How does a small helical protein hold on to a surface that mixes greasy side chains with charged and polar ones? Burying the first kind tends to pay, while burying the second costs them their water and calls for a partner in return. That was the problem posed by this site on an mRNA interferase from the PVC group.

The target sequence was: MSDSFPKRGEIFWVCLDPTVGTEVKKTRPGLILSNNSSNKFSKRVIIAPITSSTEKCFQFQARIQMPKGVKKVMLDQIRSVDKVRLRGQICSVSQSEMQEVERALRVALALK

The starting binder was: SRFARRIRKQSDRYSEWEMIAIALVFERMGGKEPKSPEEAIAGVRRLLELTEKPTIRRALRRVLRRLS

Predicted starting complex, target first:
């Protein structure tokens, strides 16, 4: 059984363009939110997009450290995407960063 | 599990928000897969009691109908 699958907490380049095939017109970083059982066996993963904006960080956003600096994870813009849209892995968030992402996700989903 | 196998087999037929709703059910169950359709239904109903977000609630109701 292969262990090569996207894992919760990993950040990938994600192709959000509907174009089929290898052409890449738009990619943006995305954080894998789905659990690893789903990530291993499902065709799709849940991602939150990442923006380079350094402006105010709302309660439904989380700051993370990436190679080019601090970025924001947008938990109000989560997507379910086919794994074929994932390109290269960039990095992973720390455990403390993932805890902040989870807090922001609960705010974004209005969970009690 | 039966729910997990059904989801894997039919994942192309679920909308984006239905798949997000299913992932949330898994997360609320501690990441464990439901062992039966009844367990999955119970998970969906519990999440409906917890979220006020209309988009998620709509997706959860659609998932519930598919499981019933």
């Amino acid at each position: 059984m292969s262990d090569s699958f996207p894992k919760r907490g990993e950040i990938f380049w994600v192709c959000l363009d509907p174009t089929v095939g290898t052409e890449v017109k738009k990619t943006r970083p995305g954080l894998i939110l789905s659990n690893n059982s789903s990530n291993k066996f499902s065709k799709r993963v849940i991602i939150a997009p990442i923006t380079s904006s350094t402006e105010k960080c709302f309660q439904f956003q989380a700051r993370i450290q990436m190679p080019k600096g601090v970025k924001k994870v947008m938990l109000d813009q989560i997507r379910s995407v086919d794994k074929v849209r994932l390109r290269g892995q960039i990095c992973s968030v720390s455990q403390s960063e993932m805890q902040e992402v989870e807090r922001a996700l609960r705010v974004a989903l209005a969970l009690k | 599990s039966r729910f997990a196998r059904r989801i894997r087999k039919q994942s192309d037929r679920y909308s984006e928000w239905e798949m997000i709703a299913i992932a949330l059910v898994f997360e609320r169950m501690g990441g464990k897969e439901p062992k039966s359709p009844e367990e999955a239904i119970a998970g969906v109903r519990r999440l409906l009691e917890l979220t006020e977000k209309p988009t998620i609630r709509r997706a959860l109701r659609r998932v519930l109908r598919r499981l019933s």

Every structure here was computed, as was every verdict on whether a mutation strengthened, weakened or preserved binding; nothing was measured.

## Step 1: Position 8

Arg8→Tyr shifted predicted binding strongly in the binder's favor. In the binder's first helix, arginine had rested against the target's Phe41. Tyrosine kept that contact and also covered Ser37, Ser38 and Ser42, while the binder's Arg5 and Lys9 settled against Phe41. A broad, uncharged ring plausibly suited this patch better than a flexible cation. This became the best design so far.

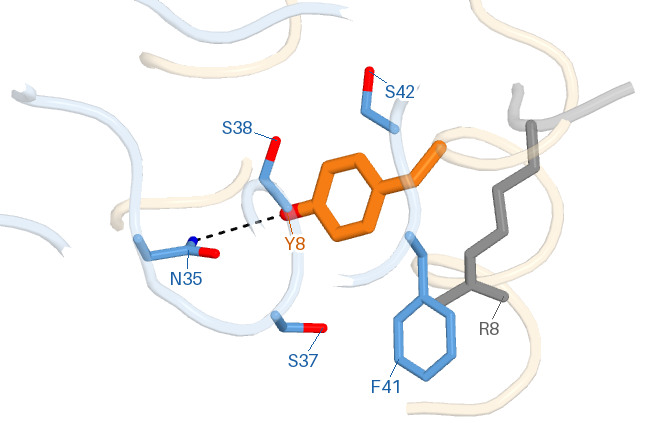
Arg8→Tyr beside target Ser37, Ser38, Phe41 and Ser42, with the old side chain gray, the new one orange and target residues blue. In every panel, a dashed line is a polar contact in that particular model; the text goes by what most predictions agree on, which may be fewer bonds.

## Step 2: Positions 5 and 8

With Arg5→Glu/Tyr8→Arg, the binder was predicted to be far looser than the best design so far. Glu5 made no lasting contact, and Arg8 reached only the target's Ser38 and Ser42. Both positions let go of target Phe41, as did the binder's Lys9. Losing the ring probably mattered, though the glutamate may have added to the cost. Tyr8 stayed.

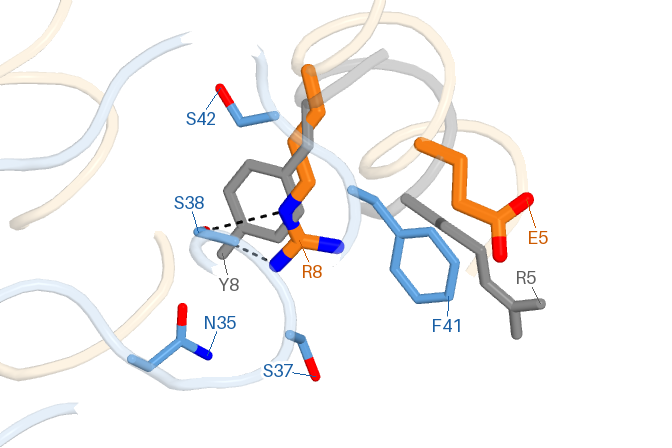
Arg5→Glu/Tyr8→Arg near target Ser38, Phe41 and Ser42.

## Step 3: Positions 8 and 47

Under Tyr8→Arg/Leu47→Met, computed affinity fell steeply. Arg8 touched the target's three serines and hydrogen-bonded to Ser38, but missed Phe41. In the third helix, either side chain at position 47 only grazed target Leu111. Taken with step 1, this pointed to the missing ring as the likely cause, and the pair was dropped.

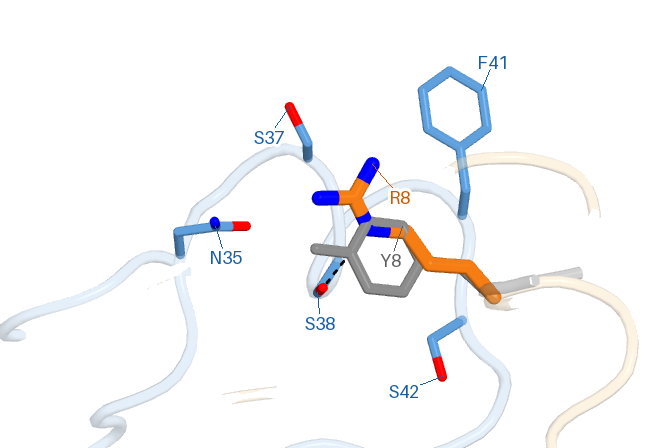
Tyr8→Arg near target Ser37, Ser38, Phe41 and Ser42.

## Step 4: Positions 23 and 24

According to the structural model, Ala23→Leu/Leu24→Phe decreased binding. Both larger side chains in the second helix reached further: Leu23 added target Ser38 to its contact with Ile46, and Phe24 added Leu111 to Leu109. Meanwhile, the binder's Glu27 left target Ser34, and its Arg28 came close to the like-charged Arg106. The extra bulk may have nudged the following loop out of place. Neither mutation was kept.

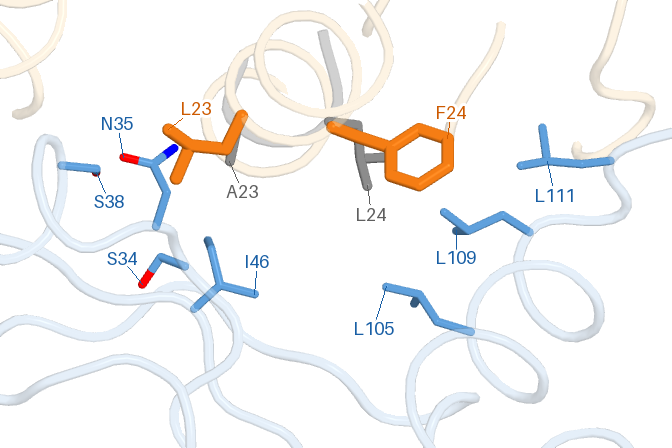
Ala23→Leu/Leu24→Phe among target Ser38, Ile46, Leu109 and Leu111.

## Step 5: Positions 12 and 14

Asp12→Ser/Tyr14→Glu shifted predicted binding sharply for the worse. Asp12 had formed a salt bridge with target Lys43, and the backbone of Tyr14, in the loop after the first helix, had hydrogen-bonded to Arg44. The variant could not be placed reliably on the target, so its contacts were unknown. Serine lacked the charge for that bridge, but the two mutations could not be judged separately, and both were discarded.

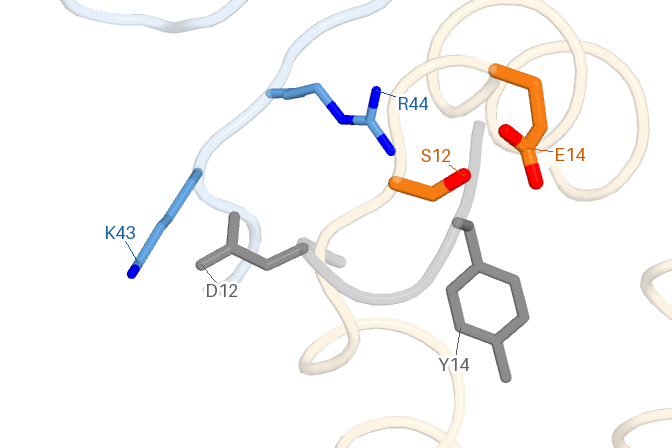
Asp12→Ser/Tyr14→Glu laid onto the earlier design's pose, beside target Lys43 and Arg44.

## Step 6: Position 16

Glu16→Tyr gave a binder expected to be much looser than the best design so far. From the second helix, glutamate had lain against target Arg79 and Ser80, forming a salt bridge with the first and a hydrogen bond to the backbone of the second. With tyrosine, no trustworthy binding geometry emerged. A bulky neutral ring presumably could not stand in for the carboxylate, so Glu16 remained.

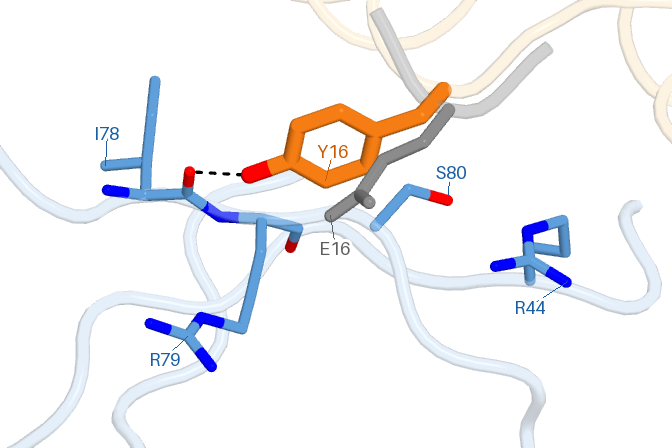
Glu16→Tyr near target Arg44, Arg79 and Ser80.

## Step 7: Position 50

Under Leu50→Met, modelled affinity hardly moved. Leucine, in the third helix, had only brushed the target's last residues, Ala110, Leu111 and Lys112. Met50 made a backbone-to-backbone hydrogen bond with Lys112, which needs no particular side chain and brought no evident benefit. Leucine was retained.

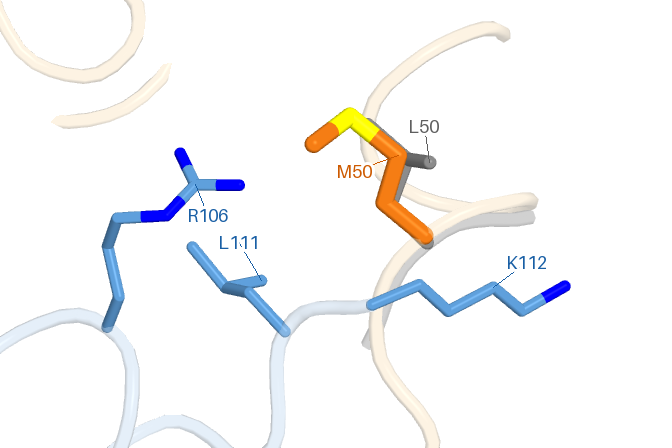
Leu50→Met near target Leu111 and Lys112.

## Step 8: Position 5

In the model, Arg5→Met left binding essentially unaffected. Methionine lay against target Phe41 just as arginine had. This suggested that the contact relied on the length of the side chain more than on its positive charge. The best design so far kept Arg5.

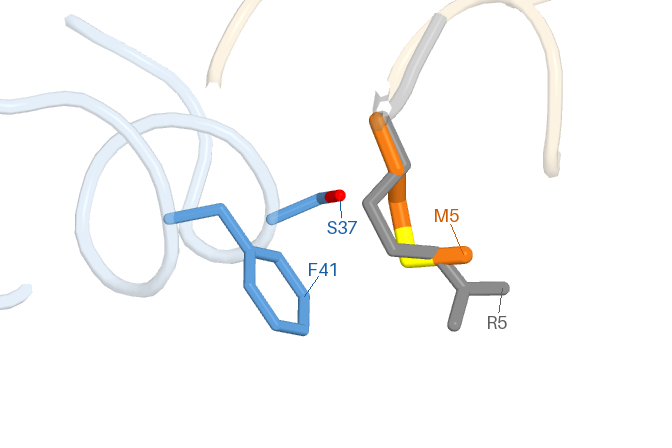
Arg5→Met beside target Ser37 and Phe41.

## Step 9: Position 16

Glu16→Lys shifted predicted binding heavily against the binder. Lysine still touched target Ser80, but the backbone hydrogen bond and all contact with Arg79 were gone. Reversing the charge had put a cation where the target offered an arginine, a likely reason for the loss. The mutation was rejected.

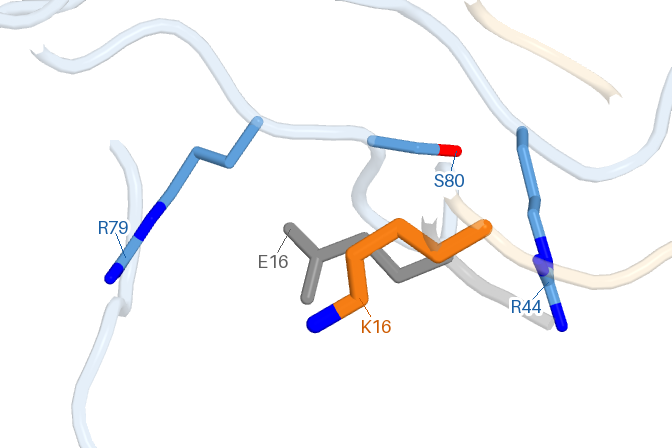
Glu16→Lys near target Arg44, Arg79 and Ser80.

## Step 10: Position 52

With Glu52→Leu, the binder was computed to be about on par with the best design so far. This loop glutamate had bridged to target Lys112 in the starting design, but by now only skimmed it, along with Leu109 and Ala110. Leucine skimmed the latter two. There was apparently little to gain or lose, and Glu52 stayed.

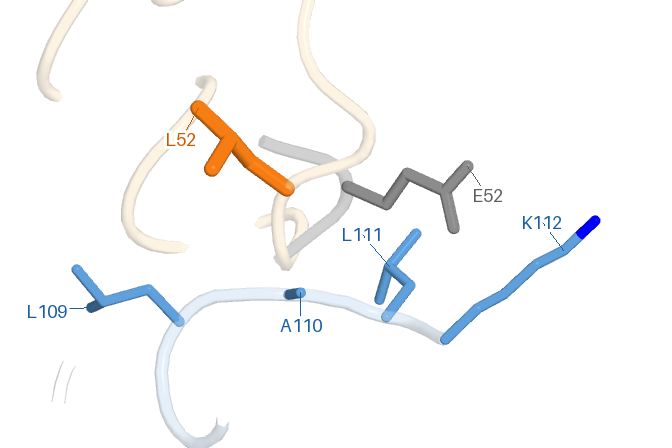
Glu52→Leu near target Leu109, Ala110 and Lys112.

## Step 11: Positions 28 and 29

Under Arg28→Met/Met29→Leu, predicted affinity rose. In the loop after the second helix, Arg28 had lacked a stable partner, whereas Met28 nestled against target Leu33, Ser34 and Ile46. Leu29 kept methionine's contacts with Leu105 and Leu111 and added Leu109. Better cover of these greasy residues was a reasonable explanation, although neither mutation was tested alone. Both entered the best design so far.

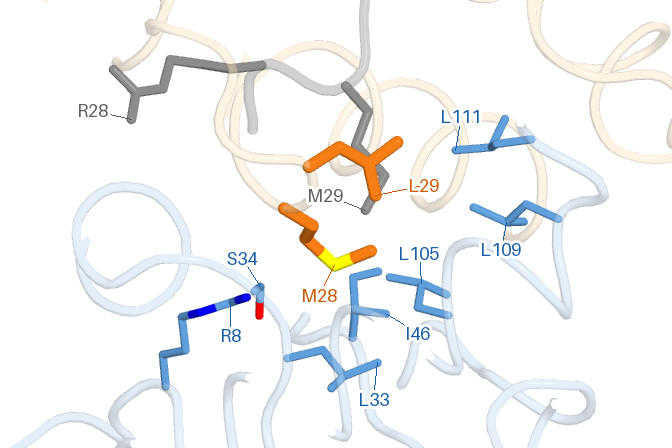
Arg28→Met/Met29→Leu among target Leu33, Ser34, Ile46, Leu105, Leu109 and Leu111.

## Step 12: Positions 24 and 27

According to the model, Leu24→Val/Glu27→Asn increased binding. Valine nearly gave up leucine's contact with target Leu109, and Asn27 kept a hydrogen bond to Asn35 while shedding glutamate's other contacts with it. The gains lay elsewhere: the binder's Trp17 met target Ile78, Ile20 met Ile46, and the backbone of Met28 bonded to target Arg8. The smaller side chains may have let their neighbors settle closer. Both were carried forward.

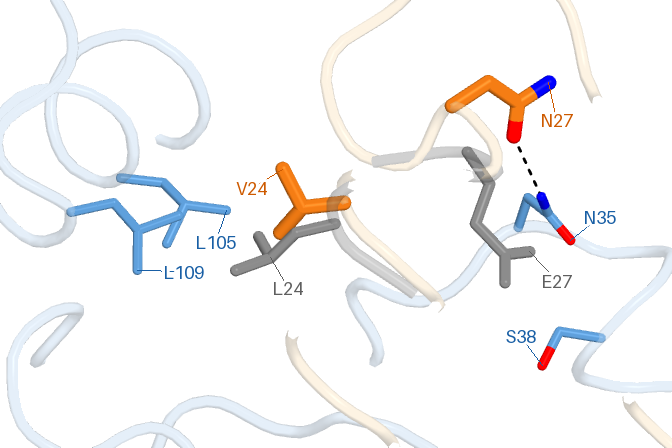
Leu24→Val/Glu27→Asn near target Asn35 and Leu109.

## Step 13: Positions 12 and 15

Asp12→Asn/Ser15→Asn shifted computed binding unfavorably. Asn12 resembled aspartate in shape but had no charge, and the salt bridge to target Lys43 vanished with nothing steady in its place. Loop position 15 made only glancing contact with Arg44 before and after. The lost bridge was therefore the likelier cause, and the pair was set aside.

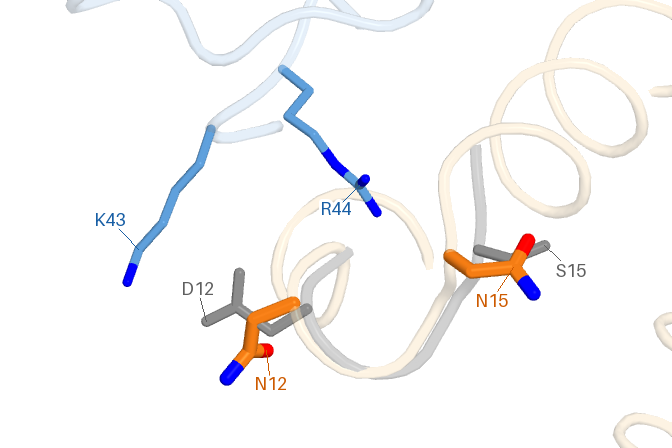
Asp12→Asn/Ser15→Asn beside target Lys43 and Arg44.

## Step 14: Positions 16 and 28

Glu16→Asp/Met28→Leu gave a binder predicted to be looser than the best design so far. Aspartate kept the charge and touched target Ser80, but bridged to Arg44 instead of Arg79 and lost the backbone hydrogen bond, perhaps for want of reach. Leu28 held on to target Arg8, Leu33 and Ser34 but traded Ile46 for Leu105. Either change could have contributed, and neither was adopted.

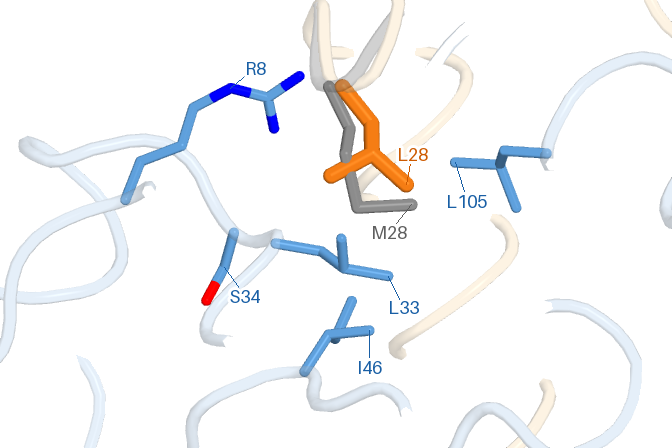
Met28→Leu among target Arg8, Leu33, Ser34, Ile46 and Leu105.

## Step 15: Positions 20 and 29

Under Ile20→Val/Leu29→Ile, expected affinity moved downward. Ile20 had spanned target Ile46, Ile78 and Arg79, while the shorter valine reached only Ile78. Leu29 by now lay along Glu102, Leu105 and Arg106; isoleucine kept only Leu105 and a backbone hydrogen bond to Arg106. The binder's Trp17 also left Ile78. Thinner packing probably explained the loss, and Ile20 and Leu29 stayed.

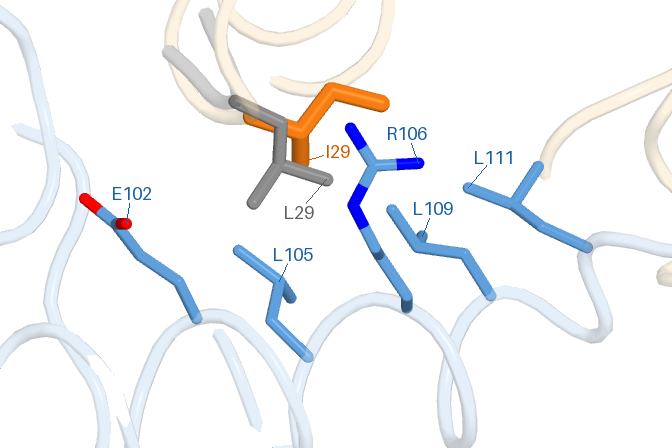
Leu29→Ile beside target Glu102, Leu105 and Arg106.

## Step 16: Positions 5 and 50

The model showed binding about unchanged by Arg5→Gln/Leu50→Ala. Glutamine still rested on target Phe41, and Ala50 made the same backbone hydrogen bond with Lys112 that methionine had. Both positions again looked tolerant, and the best design so far stood.

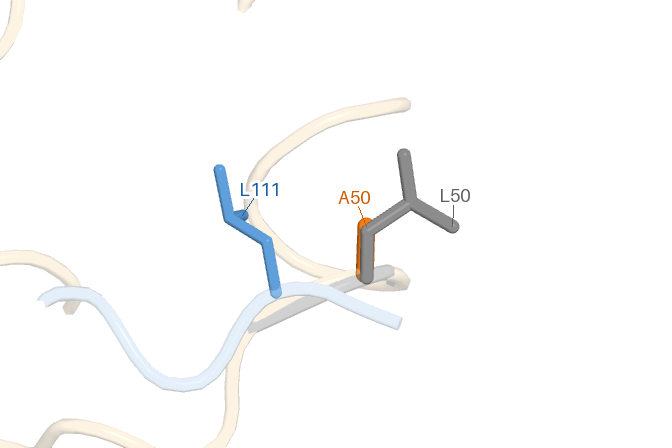
Leu50→Ala near target Leu111.

## Step 17: Positions 16 and 27

Glu16→Thr/Asn27→Val shifted predicted binding steeply downward. Threonine touched target Ser80 but lost both the Arg79 salt bridge and the backbone hydrogen bond. Val27 lay against target Asn35, with no polar group in its side chain to bond to it. The result fitted the other replacements of Glu16, though valine may have shared the blame. Neither was kept.

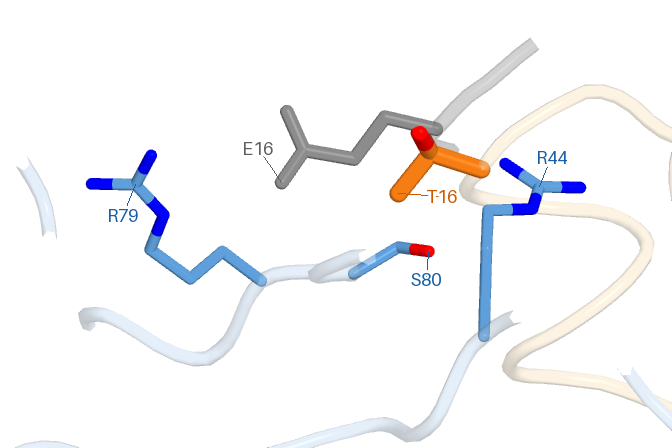
Glu16→Thr near target Arg44, Arg79 and Ser80.

## What the target wanted

The best design overall came from step 12 and carried Arg8→Tyr/Leu24→Val/Glu27→Asn/Arg28→Met/Met29→Leu. It had a confidently modelled interface and was predicted to bind far better than the starting binder.

Its sequence was: SRFARRIYKQSDRYSEWEMIAIAVVFNMLGGKEPKSPEEAIAGVRRLLELTEKPTIRRALRRVLRRLS

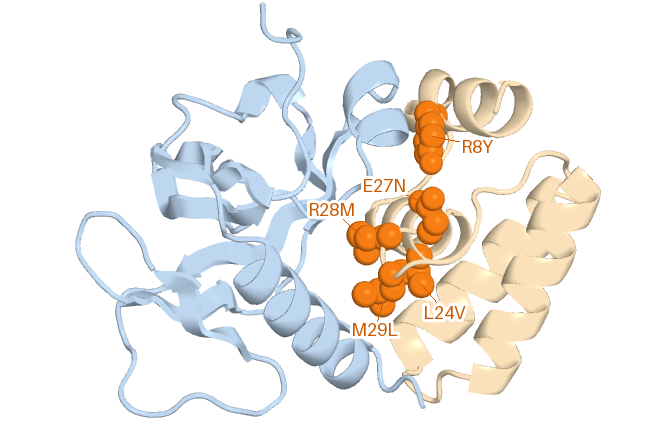
The whole final complex, with the target pale blue, the binder pale orange and side chains that differ from the start as orange spheres.

The predictions most clearly favored tyrosine at binder position 8, against target Phe41 and the nearby serines, and glutamate at 16, reaching Arg79 and the Ser80 backbone. On evidence from paired mutations, they also favored an acid at 12 for target Lys43, and hydrophobic Ile20, Met28 and Leu29 over the surface formed by Leu33, Ile46, Ile78 and Leu105. Small side chains at 23 and 24 went well with an asparagine at 27 bonding to target Asn35.

Binder positions 5, 50 and 52 offered some freedom. The predictions argued against arginine at 8, any tested replacement of Glu16, removing the charge at 12, adding bulk at 23 and 24 together, and combining valine at 20 with isoleucine at 29.